A proline wedged between a leucine and a glycine was the most distinctive residue of this site, part of a loop that lay alongside strands and a short helical stretch. The target was a YceI family protein from Solirubrobacterales, possibly just one domain of it, and the binder was a 74-residue minibinder.

Target sequence: MTVTQQRLPTGTWQSDPVHSSVTFRVKHLGVSTFRAGFAEIDASYDGDSGTLTGSVPVASLDISQEDLRGHLLSAEFFDADRHPEVRFTATEVHRGDGDALVVPGELTISGVTKPVQARGRIGEPGDGMGGDRRIEIELSATIDRRDFGMDWQAELPGGKVAVANDVTLEVVLELTQPAE

Starting binder: MTILEKKIKILEERNPENYDELIDAFYELGESVKEKNFGQYLLFRHLGESVYEISDEDLDKLLEFVREYKEATQ

Computed backbone of the complex, before any changes:
Amino acid sequence: MTVTQQRLPTGTWQSDPVHSSVTFRVKHLGVSTFRAGFAEIDASYDGDSGTLTGSVPVASLDISQEDLRGHLLSAEFFDADRHPEVRFTATEVHRGDGDALVVPGELTISGVTKPVQARGRIGEPGDGMGGDRRIEIELSATIDRRDFGMDWQAELPGGKVAVANDVTLEVVLELTQPAE
Amino acid sequence: MTILEKKIKILEERNPENYDELIDAFYELGESVKEKNFGQYLLFRHLGESVYEISDEDLDKLLEFVREYKEATQ
């Protein structure tokens, strides 16, 4: 029996910013999880070329503690003044058996571009209130922040580190396509 | 019931003495590193200001961490 790869929809799809999100998480103190999101996201999928792109403004980082937000926007982390957005581009979106997605692409953070493999799921397509078509895509990827020049660290007693190097990115996209 | 009132009720039903211990510990740890590593001070302060968002599982692990950290620095 051969496992068949289901096809992805054709045409142009655009993210709905109200129902789409990007978050990251990283271990803090070896035991705690720091989570934060970006308040703005713009993503699109071109089903004719197979191209998926996305971007978030770094300044949309949604952290209520202003001094910590400022530290993360500084040159020790995102360096937002010089590199105002995080970008992802992929020219292939692979749908495996069932709902599984594998998306090899390139991630740009702080002006540094690295290959990354995002993995996730695609939901069943549906119809929106205005007759537009809608599909939900969930993707995640784990990166090493040092690959992007984000190597700030504090060493704690006992040889522990304050912030892990592995960062998990989690993306939920609700993609829409106007009715023809 | 407001979102704030719901959060207060959740905190009152948990073990509030554990939250106080964590707040005190993160303040002390933050002050101890503030002049040497301002970034670490900010992270400890963030943990102290966000204790009500800590999961039950992480709460126990963080209590163990701060107790071990204090013993390691004596």

Nothing here was measured in a lab, so every structure and binding effect is a computational prediction. A script chose the mutations, all in the binder, and each trial was built on and compared with the best design so far. The starting design could not be placed reliably on the target.

## Trial 1: positions 33 and 73

V33->I + T73->I was predicted to be deleterious. Both mutations added hydrophobic bulk, in helices 2 and 4 respectively. Like its parent, the variant had no dependable binding mode, so contacts could not explain the decline. The starting design stayed.

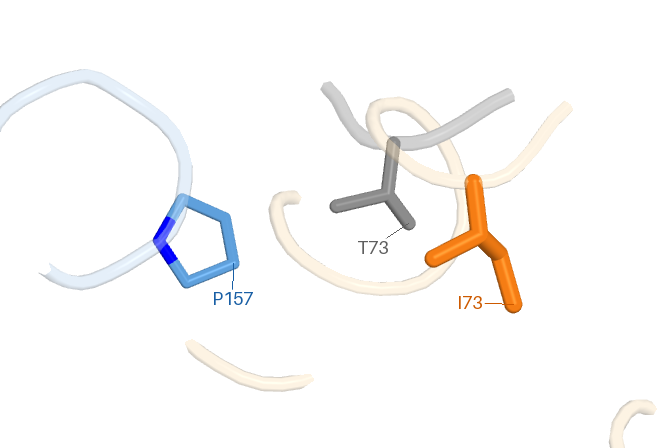
T73->I near target P157, with the old side chain in gray, the new one in orange and target residues in blue. The close-ups each come from a single predicted structure, whose polar contacts are dashed; only those that persist from model to model count as bonds in the text.

## Trial 2: positions 23 and 46

With I23->V + H46->Q, the modelled interaction got much stronger, and a credible complex appeared. Binder Q46, in helix 3, rested against F34 on a target strand, while V23 in helix 2 made no consistent contact. Glutamine is more flexible than histidine and may have fitted this surface more easily, but the effect of the smaller valine could not be separated out. Both mutations were carried forward.

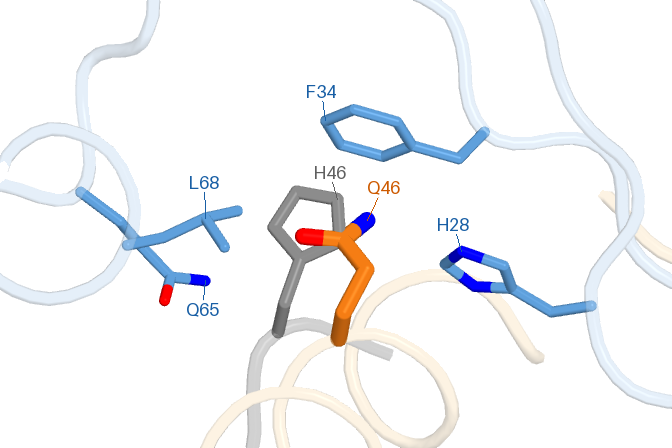
H46->Q with target H28, F34, Q65 and L68.

## Trial 3: position 73

T73->I, this time alone, was predicted to be neutral. The threonine in helix 4 had only grazed target P157, and isoleucine made no lasting contact. There was apparently little to gain or lose here, and T73 was retained.

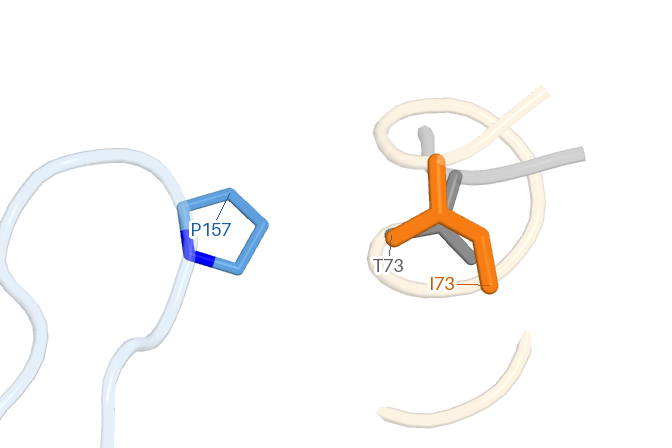
T73->I beside target P157.

## Trial 4: position 36

K36->S was expected to reduce affinity sharply. The variant lost its defined position on the target, although binder K36 in helix 2 had made no regular contact, so the interface offered no explanation. Serine favors helices less than lysine does and may have unsettled the binder itself. The lysine stayed.

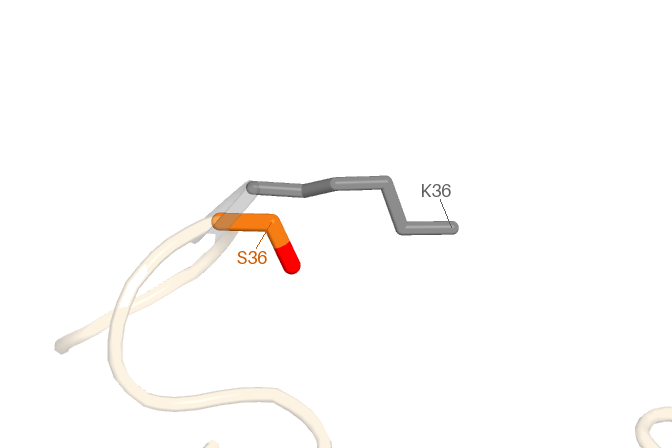
K36->S, with no target residue close enough to be drawn.

## Trial 5: positions 45 and 46

The R45->Y + Q46->F variant was predicted to bind far more weakly. In helix 3, R45 had brushed target Q65 and D67, and Q46 had lain against target F34. With aromatic rings at both positions, no reliable complex formed. Two rigid side chains may have been too much for this partly polar surface, though either could have been responsible. Neither was kept.

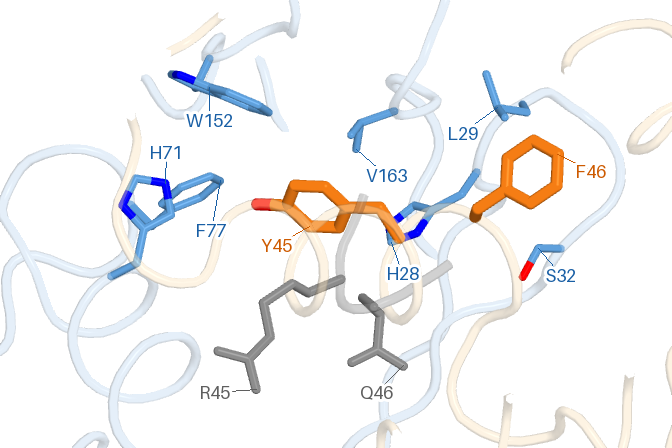
R45->Y + Q46->F laid onto the earlier design's pose, with target H28, L29, S32, H71, F77, W152 and V163.

## Trial 6: positions 43 and 65

Predicted affinity decreased steeply with L43->F + F65->N. Binder L43 in helix 3 had packed against target H28 and V163, while F65 in helix 4 had covered target L29, L156 and K160. The variant could not be positioned with confidence. A ring may have crowded the first spot, and a small polar amide probably covered the second poorly. The pair was dropped.

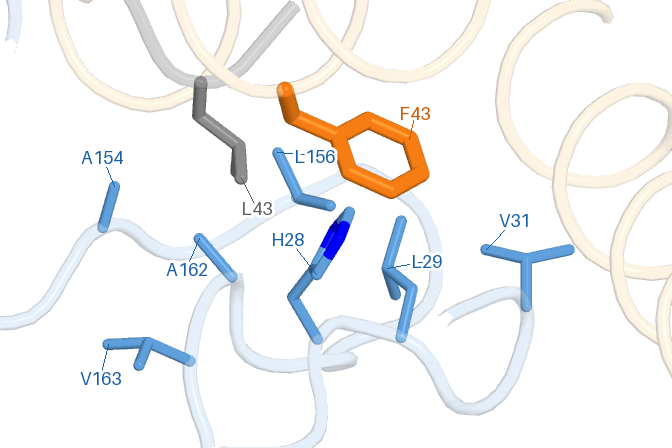
L43->F among target H28, L29, V31, A154, L156, A162 and V163.

## Trial 7: position 72

A72->L was predicted to be beneficial. Both side chains met target P157 from helix 4, but leucine plausibly offered more nonpolar surface to the proline ring.

The wider interface shifted too. Binder K34 gained a salt bridge with target D67, binder F38 reached target H71, and binder Q40 traded target A154 for L156. Meanwhile, binder L43 and L62 lost touch with target V163 and V31, respectively. The gain may therefore have come partly from a reseating of the binder. L72 joined the best design so far.

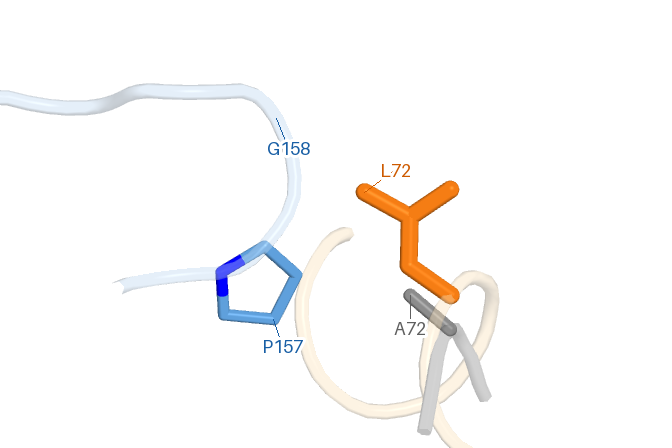
A72->L next to target P157 and G158.

## Trial 8: positions 42 and 58

The modelled interaction got weaker with L42->F + D58->N. Binder L42 in helix 3 had sat against target D67, L68 and H71. Phenylalanine kept only L68 of these and reached toward target H28 and F34 instead. Binder Y41 lost its hydrogen bond and packing with D67, and L43 lost target A162, although K34 gained packing against D67.

In helix 4, N58 touched target V31 just as aspartate had. That made the larger ring the likelier cause, though it was not tested alone. Both mutations were discarded.

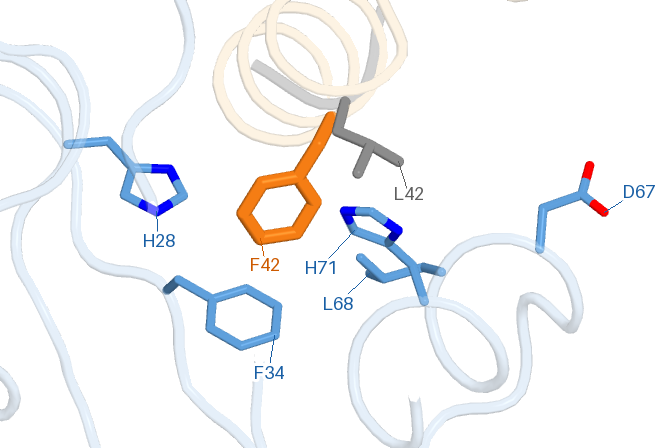
L42->F with target H28, F34, D67, L68 and H71.

## Trial 9: positions 43 and 68

L43->T + E68->W was predicted to be strongly deleterious. Binder L43 had by now nestled among target H28, L29, L156 and A162, and E68 in helix 4 had formed a salt bridge with target K160. No trustworthy binding mode survived. Threonine was probably too short and polar for that cluster, and tryptophan could not supply the negative charge. The pair was set aside.

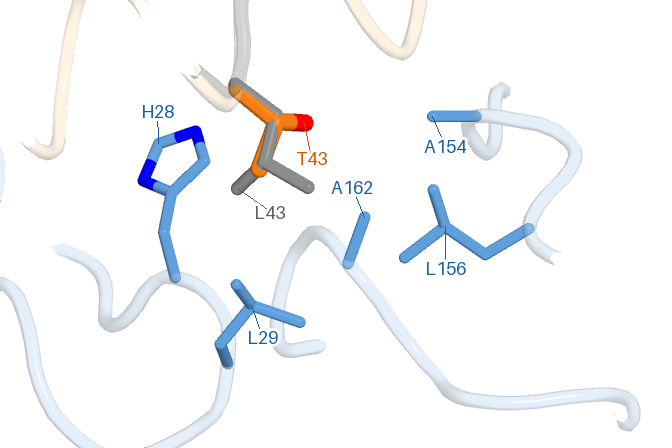
L43->T with target H28, L29, A154, L156 and A162.

## Trial 10: positions 40 and 68

For Q40->R + E68->D, predicted affinity decreased greatly. Binder Q40 in helix 3 had hydrogen-bonded to the backbone of target E155 and leaned on L156, while E68 had paired with target K160. The variant had no well-defined placement. Aspartate kept the charge but may have lacked the reach, and arginine may have been too long for the backbone contact. Neither was adopted.

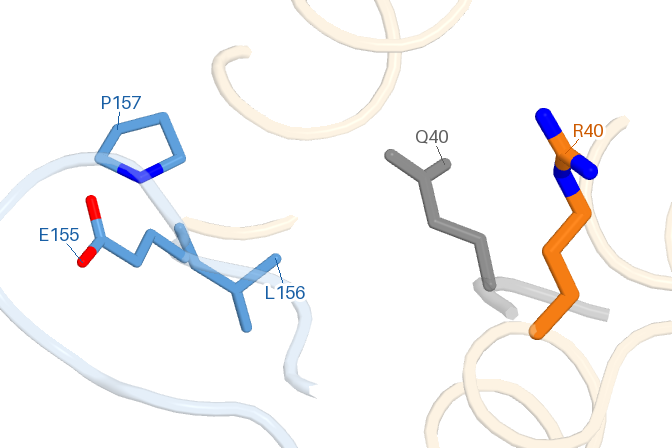
Q40->R beside target E155, L156 and P157.

## Trial 11: positions 7 and 49

K7->I + E49->D was expected to enhance affinity substantially. Neither position 7 in helix 1 nor position 49 in helix 3 touched the target consistently, before or after, so contacts did not account for the result. An effect on the binder's own fold was possible but unproven. Both mutations went forward.

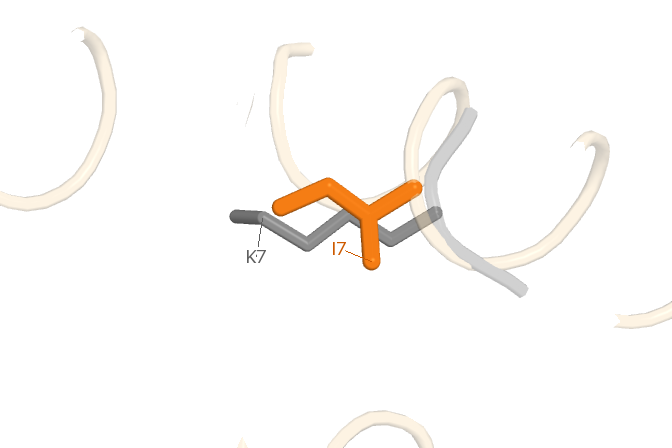
K7->I, with no target residue near enough to be shown.

## Trial 12: positions 43 and 72

The L43->I + L72->I variant was predicted to bind more weakly. Binder I43 kept target H28, L29 and A162 but exchanged L156 for A154, and I72 still met target P157. Elsewhere, binder N37 lost its hydrogen bond to the target E155 backbone, and binder T73 slipped off P157. Isoleucine branches closer to the backbone than leucine, which at either position may have loosened the fit against this loop. Both leucines stayed.

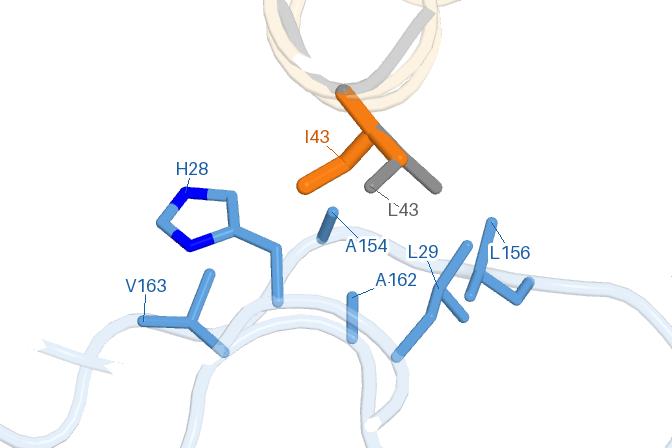
L43->I among target H28, L29, A154, L156, A162 and V163.

## Trial 13: position 35

E35->A left predicted affinity essentially unchanged. Neither side chain at this helix 2 position engaged the target steadily, consistent with a tolerant spot outside the interface. E35 was kept.

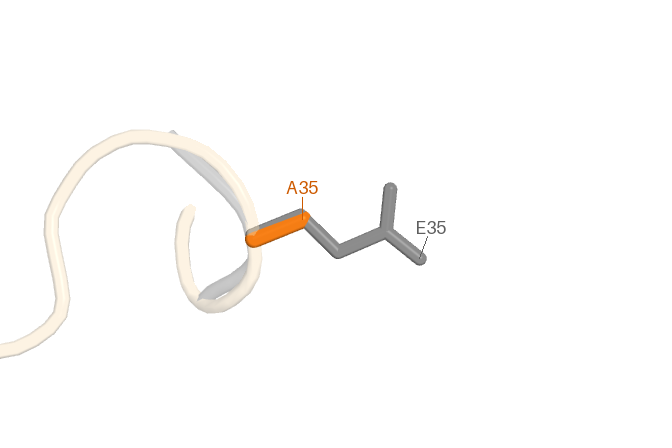
E35->A, with no target residue within drawing range.

## Trial 14: positions 46 and 65

With Q46->M + F65->Y, the modelled interaction got much weaker. In the best design so far, Q46 had packed against target H28 and F34 and hydrogen-bonded to S32 and the T33 backbone. Methionine kept the packing and added target L68, but lost both bonds. Binder Y65 held target L29 and K160 but lost L156.

Binder S50 also lost its hydrogen bond to S32 and F38 left target H71, while I54 gained a contact with S32. Extra nonpolar contact apparently did not repay these losses, though the blame could not be divided between the mutations. Neither was retained.

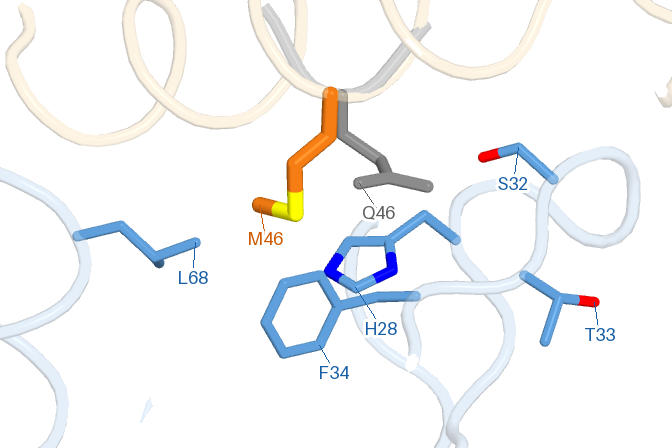
Q46->M with target H28, S32, T33, F34 and L68.

## Trial 15: positions 41 and 65

Y41->L + F65->G was expected to reduce affinity severely. Binder Y41 in helix 3 had hydrogen-bonded to target Q65 and D67, which leucine's side chain cannot do. Glycine removed the ring that had covered target L29, L156 and K160, and may also have destabilized helix 4. The variant had no convincing placement and was dropped.

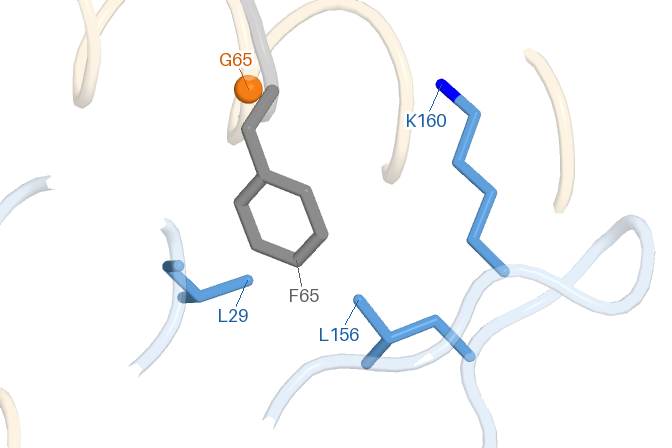
F65->G facing target L29, L156 and K160.

## The final design and the target's preferences

The best design overall came from trial 11 and carried K7->I + I23->V + H46->Q + E49->D + A72->L. It had a confidently modelled interface and was predicted to bind far more tightly than the start.

Final binder: MTILEKIIKILEERNPENYDELVDAFYELGESVKEKNFGQYLLFRQLGDSVYEISDEDLDKLLEFVREYKELTQ

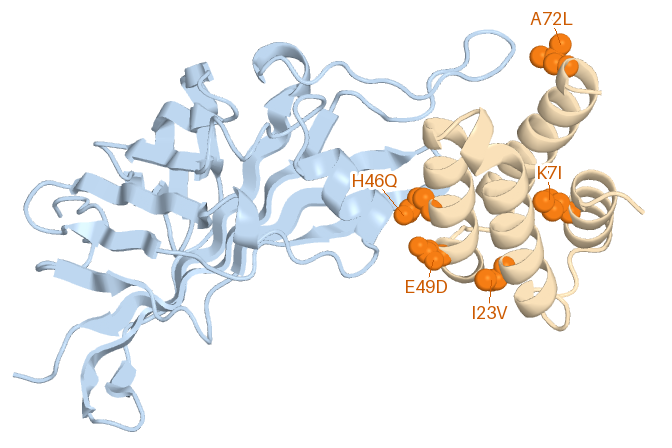
The whole final complex, with the target in pale blue, the binder in pale orange and side chains that differ from the start as orange spheres.

The predictions favored an interface carried by binder helices 3 and 4, with nonpolar side chains of the right shape. Leucine suited position 42 against target D67, L68 and H71, and position 43 against target H28, L29, L156 and A162. Phenylalanine at 65 covered target L29 and L156. Leucine at 72, the only gain traced to a single mutation, joined binder Y69 and T73 around target P157.

Around that packing, the models favored well-placed polar groups. Binder Q46 and S50 bonded to the target strand at S32, binder N37 and Q40 to the target E155 backbone, and binder Y41 to target Q65 and D67. Salt bridges linked binder K34, E53 and E68 to target D67, R35 and K160, respectively.

The predictions argued against aromatic rings at 42, 43 or 46, beta-branched residues at 43 or 72, small or polar replacements for F65, and giving up the polar contacts of Q40, Y41, Q46 or E68. Those warnings all came from paired mutations, so each remains tentative. K36->S was predicted to be costly on its own, a reason for care even with residues that make no steady contact with the target.